# Shaping an antibody interface against a DUF3293 protein

Target, a DUF3293 domain-containing protein from Acidobacteriota (possibly one domain of it): MRCCRRPGTTSLRAELLAAYRRTEYRVDDAGYALVLRVGVPSEQLRRCHDAFGVTCSAFITAWNPRSTPTPREQNDLAMTRLEQALAAPGCRWLRGEGVDPEEEWPGEPSVLVLGLDEAAALAIARRFDQYAIVWSGADATPRLVMA

Starting antibody Fv: VH: EVQLVQSGPELKKPGASVKVSCKASGYLSTSYYINWVRQAPGQGLEWMGWIDTSTGEPTYADDFKGRFVFSLDTSVSTAYLQISSLKAEDTAVYYCERRLGRRNWGQGTLVTVSS VL: DIQVTQSPSSLSASVGDRVTITCITSTDVKIALNWYQQKPGKVPKLLISGVDYLEPGVPSRFSGSGSGTDFTLTISSLQPEDVATYYCLQINPNSGTFGQGTKVEIK

Structure prediction before any mutation:
């Protein structure tokens, strides 16, 4: 979940938050196809939670730390490290991508981590220098949470 | 923005081979799937399979195992469909589609197989 | 492979009519069923992903529903620009199958 910084008179934080809110958080893995939007309850996500026996999930990335465009090789390595960090506690995850519907920035490889509580998800986001995560609880409503 | 640009139309004789390319412009990630879809003239869409752009590993629908080969060249962000031993029934428009995105269909490549 | 039966194969309706297109799969698909629109001479366009998510820019008169094996695309008030062939696509980890298509025309 990334947005390019822009110099100018508009708050960079406000532009970043707007970008996160318009982003489509897509999952397509293991027979699950989801499109999550901040603030929009998702029946697709609720059925996914039920199928995996969980009541929450976190959509996170290691791509472009600090919302800074980063070379592909470094981003790929960061995602591998994220997957390794998730393997240690035995988390399951599905492959996803953050997609800009306005096409102002390229998509960012991401993961939907099943059963990861909000505090743990924020700790991982901070470890990977990410400004925000999208976390969904029992109501299957994705929420933007700042790290 | 990501766009999928396919190679131009092909006219082939039965028994020949063809290789269709699908180049992603603006592509910064190798973590996508590229679907291949066929549409014979006046017919519906047929899913042929996909290739995982992160591993290069293809998956084929049952009817497309054999003469159809998906491949990938990540250095130029290009996926390929190769069809060998072409038959008249292979005449179709061949599309690539990015599975994880939306709106990411290539423009299609007409392959005509005629004696 | 999973079989997908799409019905009807064609329909003709008046502007303003409610139109319903159905896809039935041979086995329970999870939540991976998409709907596509193809206008004559054009490339296909994704309308609805994951059963019920309306893609950006798609008019709100389109909706998707269903679960298990039964899935529906609905156009609440048919418009002239909706003349097209519609396809569902089921997606599983190792397969995909399009329905045979539904051609929608105006009377």
């Amino acid at each position: 979940m990334r947005c390019c910084r822009r110099p100018g008179t508009t708050s960079l934080r406000a532009e970043l938050l707007a970008a996160y809110r318009r982003t489509e958080y897509r999952v397509d893995d293991a027979g699950y196809a989801l499109v999550l939007r901040v603030g929009v309850p998702s029946e697709q996500l609720r059925r996914c939670h039920d199928a995996f026996g969980v009541t929450c999930s976190a959509f996170i990335t290691a791509w472009n730390p600090r919302s800074t465009p980063t070379p592909r090789e470094q981003n790929d390595l960061a995602m591998t490290r994220l997957e390794q960090a998730l393997a240690a506690p035995g988390c399951r995850w599905l492959r996803g991508e953050g997609v800009d519907p306005e096409e102002e920035w390229p998509g960012e490889p991401s993961v939907l981590v099943l059963g990861l509580d909000e505090a743990a998800a924020l700790a991982i986001a901070r470890r990977f220098d990410q400004y925000a995560i999208v976390w969904s609880g029992a109501d299957a409503t994705p929420r933007l949470v700042m790290a | 923005e990501v766009q999928l640009v396919q190679s131009g139309p092909e006219l082939k004789k039965p028994g020949a081979s063809v290789k269709v390319s699908c180049k992603a412009s603006g592509y910064l990630s190798t973590s996508y799937y590229i679907n291949w879809v066929r549409q014979a003239p006046g017919q519906g869409l047929e899913w042929m399979g996909w290739i995982d752009t992160s591993t290069g590993e293809p998956t084929y629908a049952d009817d497309f195992k054999g003469r159809f080969v998906f491949s990938l060249d990540t250095s130029v962000s290009t996926a390929y469909l190769q069809i060998s031993s072409l038959k008249a029934e292979d005449t179709a428009v061949y599309y690539c589609e990015r599975r994880l995105g939306r709106r990411n269909w290539g423009q299609g490549t007409l392959v005509t197989v005629s004696s | 492979d999973i079989q997908v039966t799409q019905s009807p194969s064609s329909l003709s309706a008046s502007v303003g009519d409610r139109v319903t297109i159905t896809c039935i799969t041979s086995t329970d698909v999870k939540i991976a069923l998409n709907w596509y629109q193809q206008k004559p001479g054009k490339v296909p366009k994704l309308l609805i992903s994951g059963v019920d998510y309306l893609e950006p820019g798609v008019p709100s008169r389109f909706s998707g529903s269903g679960s298990g094996t039964d899935f529906t695309l609905t156009i609440s008030s048919l418009q002239p620009e909706d003349v097209a062939t519609y396809y569902c696509l089921q997606i599983n980890p190792n397969s995909g199958t399009f329905g045979q298509g539904t051609k929608v025309e105006i009377k």

The site covered the target's strands and loops around Glu24 to Arg37 and Arg95 to Pro109, flanked by helices bearing Gln44, Arg47, Arg72, Asp76 and Glu83. Antibody residues are marked VH or VL and numbered sequentially along each chain; all others belong to the target.

Every structure and binding effect described here was predicted by computation, not measured in a laboratory. Each candidate was built on the current lead, initially the starting Fv, and compared with it.

## The VH loops and their VL neighbors

The first candidate, VH Tyr32 to His with VH Tyr33 to Asp, was predicted to bind much more weakly. VH Tyr32 had made no lasting contact, but VH Tyr33 had rested against Arg95. Aspartate might pair with arginine, yet it lacks the broad ring, and no reliable binding arrangement emerged.

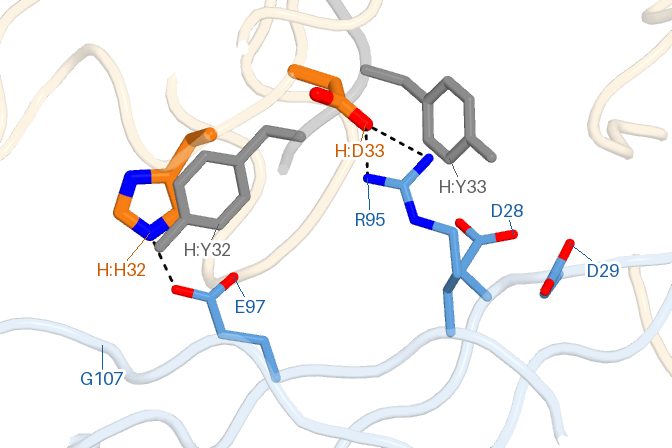
VH Tyr32 to His and VH Tyr33 to Asp, with old side chains gray, new ones orange, and target residues, including Asp29, Arg95 and Glu97, blue. Dashes in these pictures mark polar contacts in a single prediction; the discussion ignores those that don't recur across predictions.

VH Arg102 to Asn with VL Ile31 to Val came out far behind in the prediction. The arginine had lain along Val99 and Pro101, hydrogen-bonding to the Pro101 backbone, while the isoleucine had nestled among Tyr32, Leu34, Gln44 and Arg47. Both replacements shortened the side chain, perhaps explaining why the complex became uncertain.

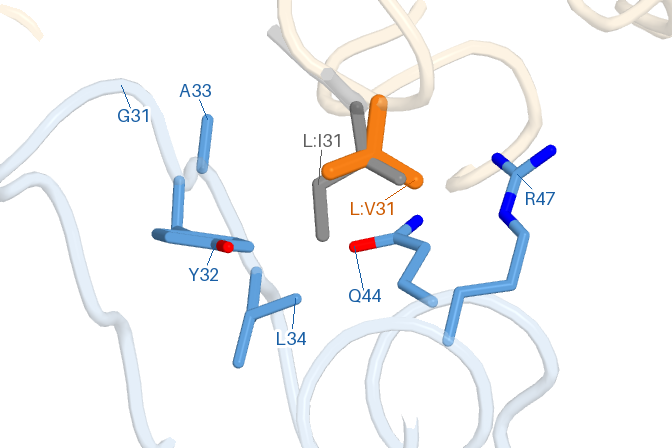
VL Ile31 to Val, overlaid on the earlier design's pose, near Tyr32, Leu34, Gln44 and Arg47.

For VH Arg102 to Met with VL Ile31 to Gln, the predicted effect was strongly negative. Methionine kept much of arginine's length but could not donate its hydrogen bond, and glutamine put an amide where hydrocarbon had been. The antibody again lacked a dependable placement.

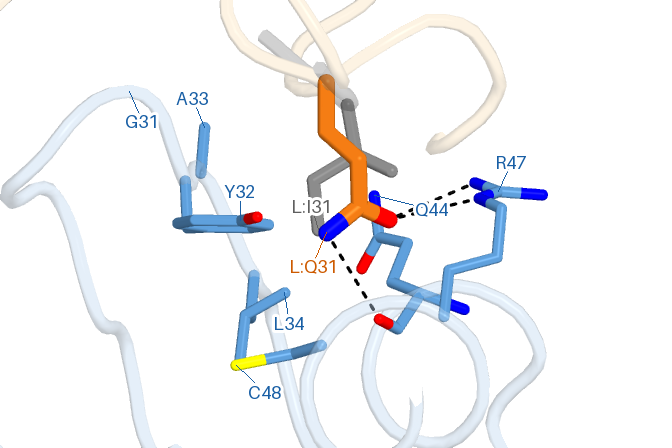
VL Ile31 to Gln beside Tyr32, Leu34, Gln44 and Arg47.

VH Asp52 to Ser with VH Arg102 to His was predicted to bind far more weakly. Serine could not preserve the aspartate's salt bridge to Arg95, and histidine probably fell short of the Pro101 backbone, although the model was too uncertain to show new contacts.

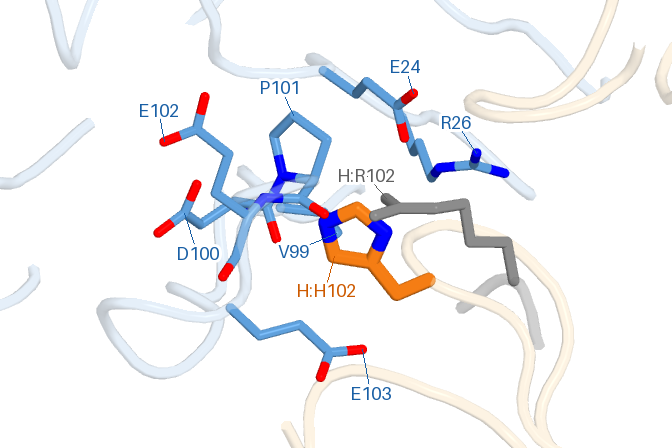
VH Arg102 to His, overlaid on the earlier design's pose, near Val99, Pro101 and Glu103.

Pairing VH Arg102 to His with VL Tyr53 to Phe also put the candidate far behind in the prediction, with no trustworthy complex. VL Tyr53 had touched Val35 and Arg37 and hydrogen-bonded to Glu24; phenylalanine kept the ring but lacked the hydroxyl. These repeated setbacks implicated VH Arg102, though it was never replaced alone.

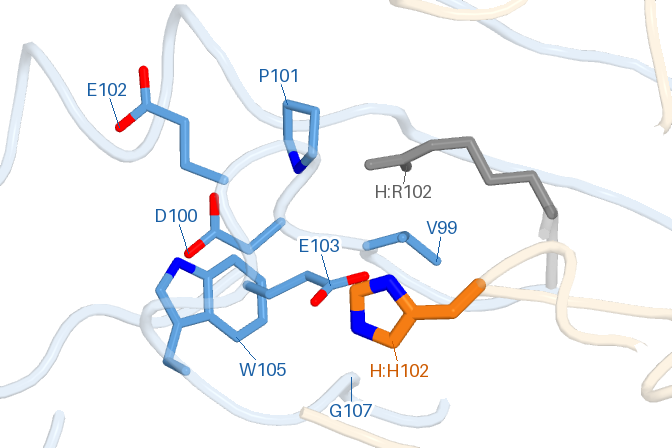
VH Arg102 to His, superimposed on the earlier design's pose, with Val99, Asp100, Pro101 and Glu103.

## The edges near Gly31 and Arg72

VH Leu28 to Ile with VL Lys30 to Pro was predicted to bind much more tightly. Where leucine had grazed Arg72, the isoleucine's backbone now hydrogen-bonded to it. Proline retained lysine's contacts with Gly31 and Tyr32, and its rigid ring may have steadied the loop. VH Leu100 also reached Arg95, and VL Glu55 no longer crowded the similarly charged Glu24. This became the current lead.

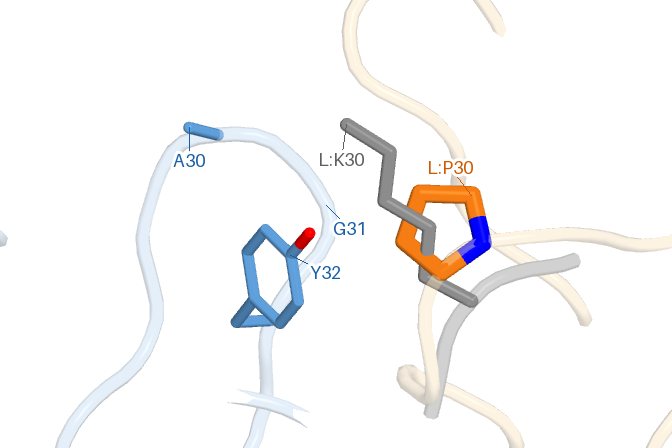
VL Lys30 to Pro against Ala30, Gly31 and Tyr32.

The predicted effect of VL Pro30 to His with VL Glu55 to Gln was sharply negative, and the binding arrangement was unresolved. Histidine gave up proline's backbone constraint beside Gly31 and Tyr32, while neutral glutamine could not maintain the salt bridge to Arg26.

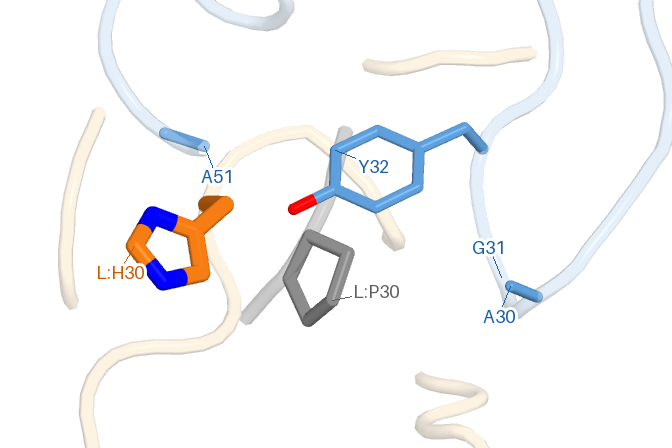
VL Pro30 to His near Ala30, Gly31 and Tyr32.

VH Ile28 to Thr with VL Glu55 to Asp fell far behind in the prediction, again without a reliable complex. Threonine could in principle have kept the backbone bond to Arg72. Aspartate preserved the charge but was shorter, suggesting that reaching Arg26 mattered too.

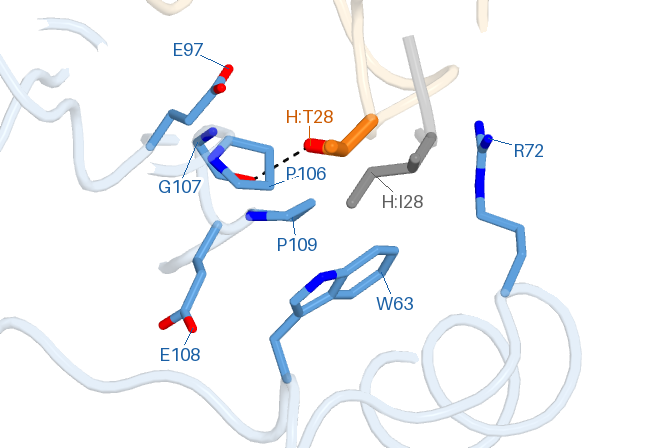
VH Ile28 to Thr near Arg72, Pro106 and Pro109.

## The helices and the central strands

With VH Ser54 to Lys and VL Ile31 to Leu, the antibody was predicted to bind more tightly. Serine had hydrogen-bonded to Arg95; lysine instead lay along it and formed a salt bridge with Glu83, despite bringing positive charges together. Leucine gave up Leu34, kept Tyr32, Gln44 and Arg47, and gained a backbone-to-backbone hydrogen bond with Gly31. Both replacements were carried forward.

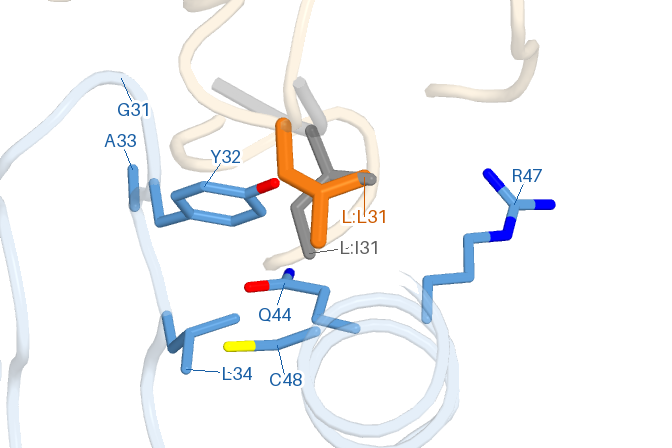
VL Ile31 to Leu among Gly31, Tyr32, Gln44 and Arg47.

VH Leu100 to Val with VL Leu31 to Asn came out about level in the prediction. Valine still touched Asp28 and Gly96 but lost Arg26, Val27 and Glu97. Asparagine left Arg47, kept the Gly31 bond, and added hydrogen bonds to Gln44 and the Ala33 backbone. Polar gains may have offset lost packing, and the current lead stood.

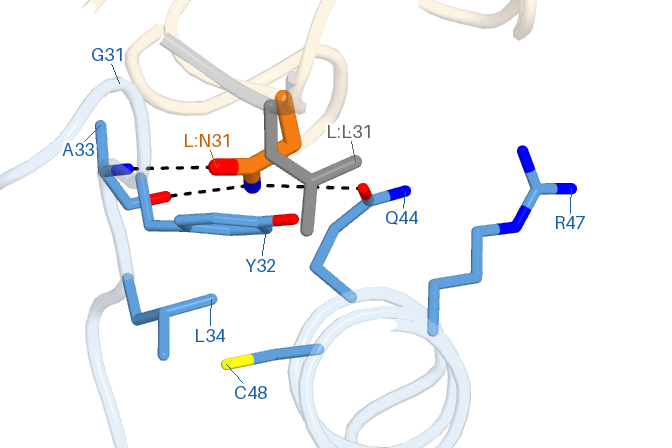
VL Leu31 to Asn near Gly31, Ala33 and Gln44.

For VH Tyr32 to Ser with VL Ser49 to Tyr, the predicted effect was positive. VH position 32 was marginal, brushing Arg95 before and after. The framework serine at VL position 49 had only skimmed Arg26 and Val35, whereas tyrosine covered Ala33, Leu34 and Val35 and hydrogen-bonded to the Val27 backbone. Filling that space was a plausible source of the gain, and VH Lys54 also ceased to crowd Arg95's charge. This candidate became the current lead.

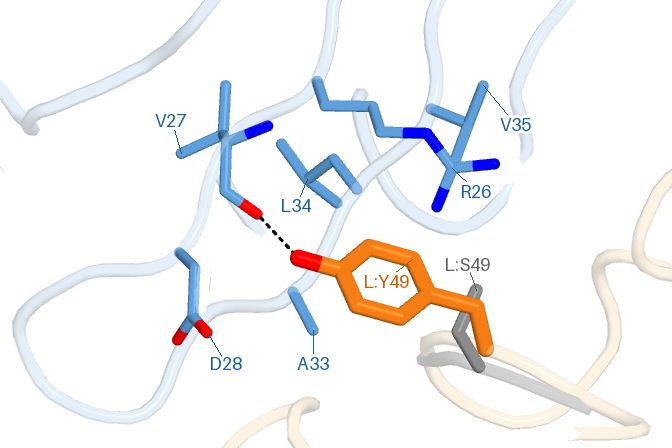
VL Ser49 to Tyr beside Val27, Ala33, Leu34 and Val35.

## The surface around Tyr32 and Gln44

VL Pro30 to Tyr with VL Gly50 to Ala was predicted to bind much more weakly. Alanine turned glycine's faint contacts into packing against Ala33 and a backbone hydrogen bond to Gln44. Tyrosine, however, lost proline's hold on Gly31 and Tyr32, and neighboring VL Leu31 lost its Gly31 bond and Tyr32 contact, suggesting that the loop had shifted.

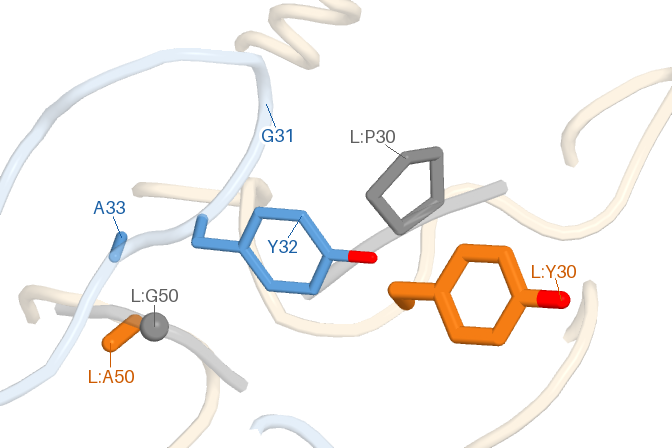
VL Pro30 to Tyr and VL Gly50 to Ala near Gly31, Tyr32 and Ala33.

VH Ser31 to Ile with VL Asp52 to Phe came out far behind in the prediction. Isoleucine lost serine's light contacts with Arg95 and Pro109. Phenylalanine could not reproduce aspartate's hydrogen bond to Gln44 and merely grazed it. VL Pro30 and VL Leu31 also left Tyr32, so the disturbance apparently spread.

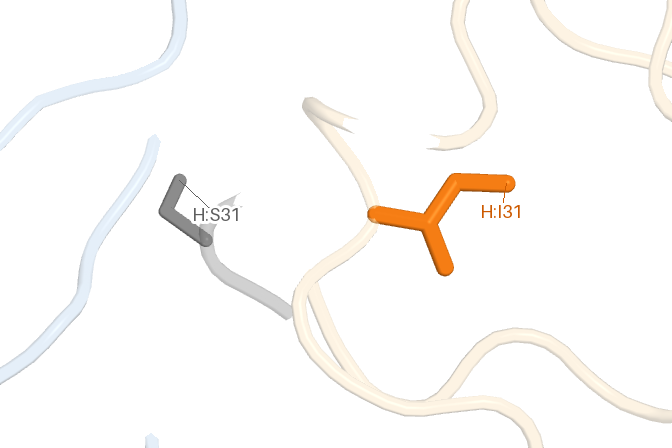
VH Ser31 to Ile, with the old binder overlaid on the new pose and no target residue close enough to draw.

The predicted effect of VH Lys54 to Gly with VL Tyr49 to Trp was negative. Glycine surrendered the Glu83 salt bridge and scarcely met Arg95. Tryptophan touched Asp28, Ala33 and Val35 but lost Leu34 and the Val27 hydrogen bond. Either loss could have contributed.

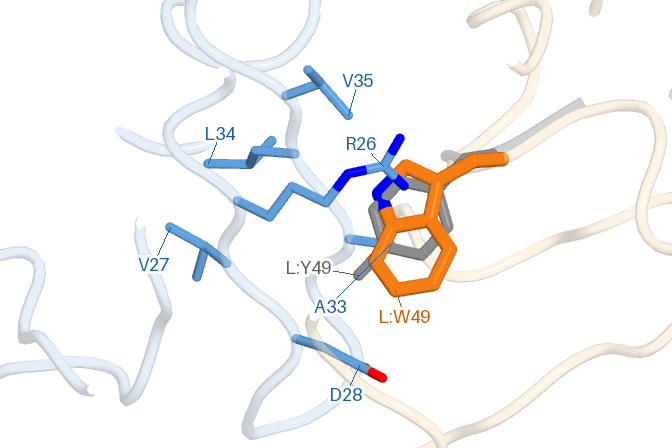
VL Tyr49 to Trp near Val27, Asp28, Ala33 and Val35.

VL Gly50 to Pro with VL Asp52 to Pro was predicted to bind far more weakly. VL Pro50 pressed against Ala33, but VL Pro52 lost the hydrogen bond and most of the contact with Gln44. The prolines may have distorted the loop, and even the distant bond from VH Thr30 to Asp76 disappeared.

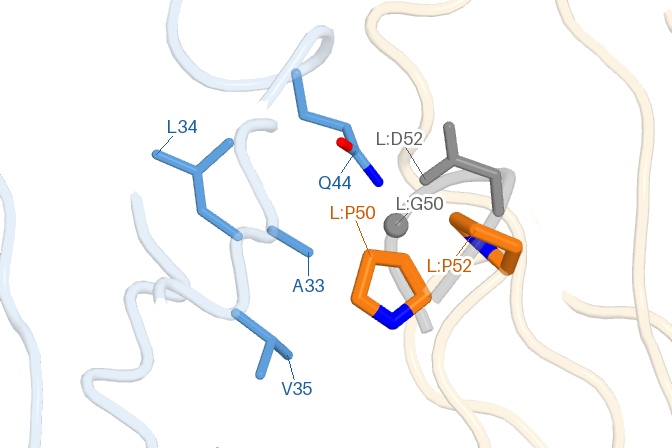
VL Gly50 to Pro and VL Asp52 to Pro near Ala33, Val35 and Gln44.

## The assembled interface

The best design carried VH Ile28, VH Ser32, VH Lys54, VL Pro30, VL Leu31 and VL Tyr49. Its complex was modelled with confidence, and it was predicted to bind much more tightly than the starting Fv.

Final Fv: VH: EVQLVQSGPELKKPGASVKVSCKASGYISTSSYINWVRQAPGQGLEWMGWIDTKTGEPTYADDFKGRFVFSLDTSVSTAYLQISSLKAEDTAVYYCERRLGRRNWGQGTLVTVSS VL: DIQVTQSPSSLSASVGDRVTITCITSTDVPLALNWYQQKPGKVPKLLIYGVDYLEPGVPSRFSGSGSGTDFTLTISSLQPEDVATYYCLQINPNSGTFGQGTKVEIK

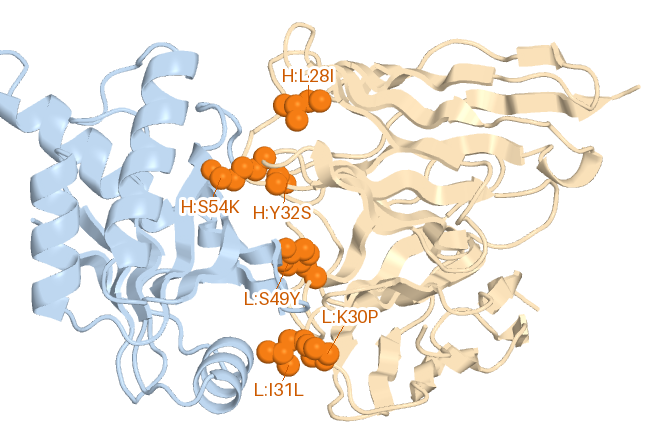
The final complex, with the target pale blue, the antibody pale orange, and side chains differing from the start as orange spheres.

Because replacements came in pairs, individual preferences remained inferences. The predictions favored matched charges: VH Asp52 against Arg95, VH Lys54 against Glu83, and VL Glu55 against Arg26. The untested VH Arg98 and VH Arg99 paired with Glu97 and Asp28.

They also favored side chains combining packing with hydrogen bonding: VH Tyr33 near Arg95 and Asp29, VH Arg102 along Pro101, VL Tyr49 across the Ala33 to Val35 stretch, VL Asp52 at Gln44, and VL Tyr53 near Glu24. Beside Gly31 and Tyr32, compact, rigid VL Pro30 and hydrophobic VL Leu31 fared well, although asparagine at VL position 31 was tolerated alongside VH Val100.

The changes to avoid, according to the predictions, were replacing VH Arg102, shortening or neutralizing salt-bridge partners, placing aromatic rings at VL position 30, and crowding or stiffening the loop at VL positions 50 and 52.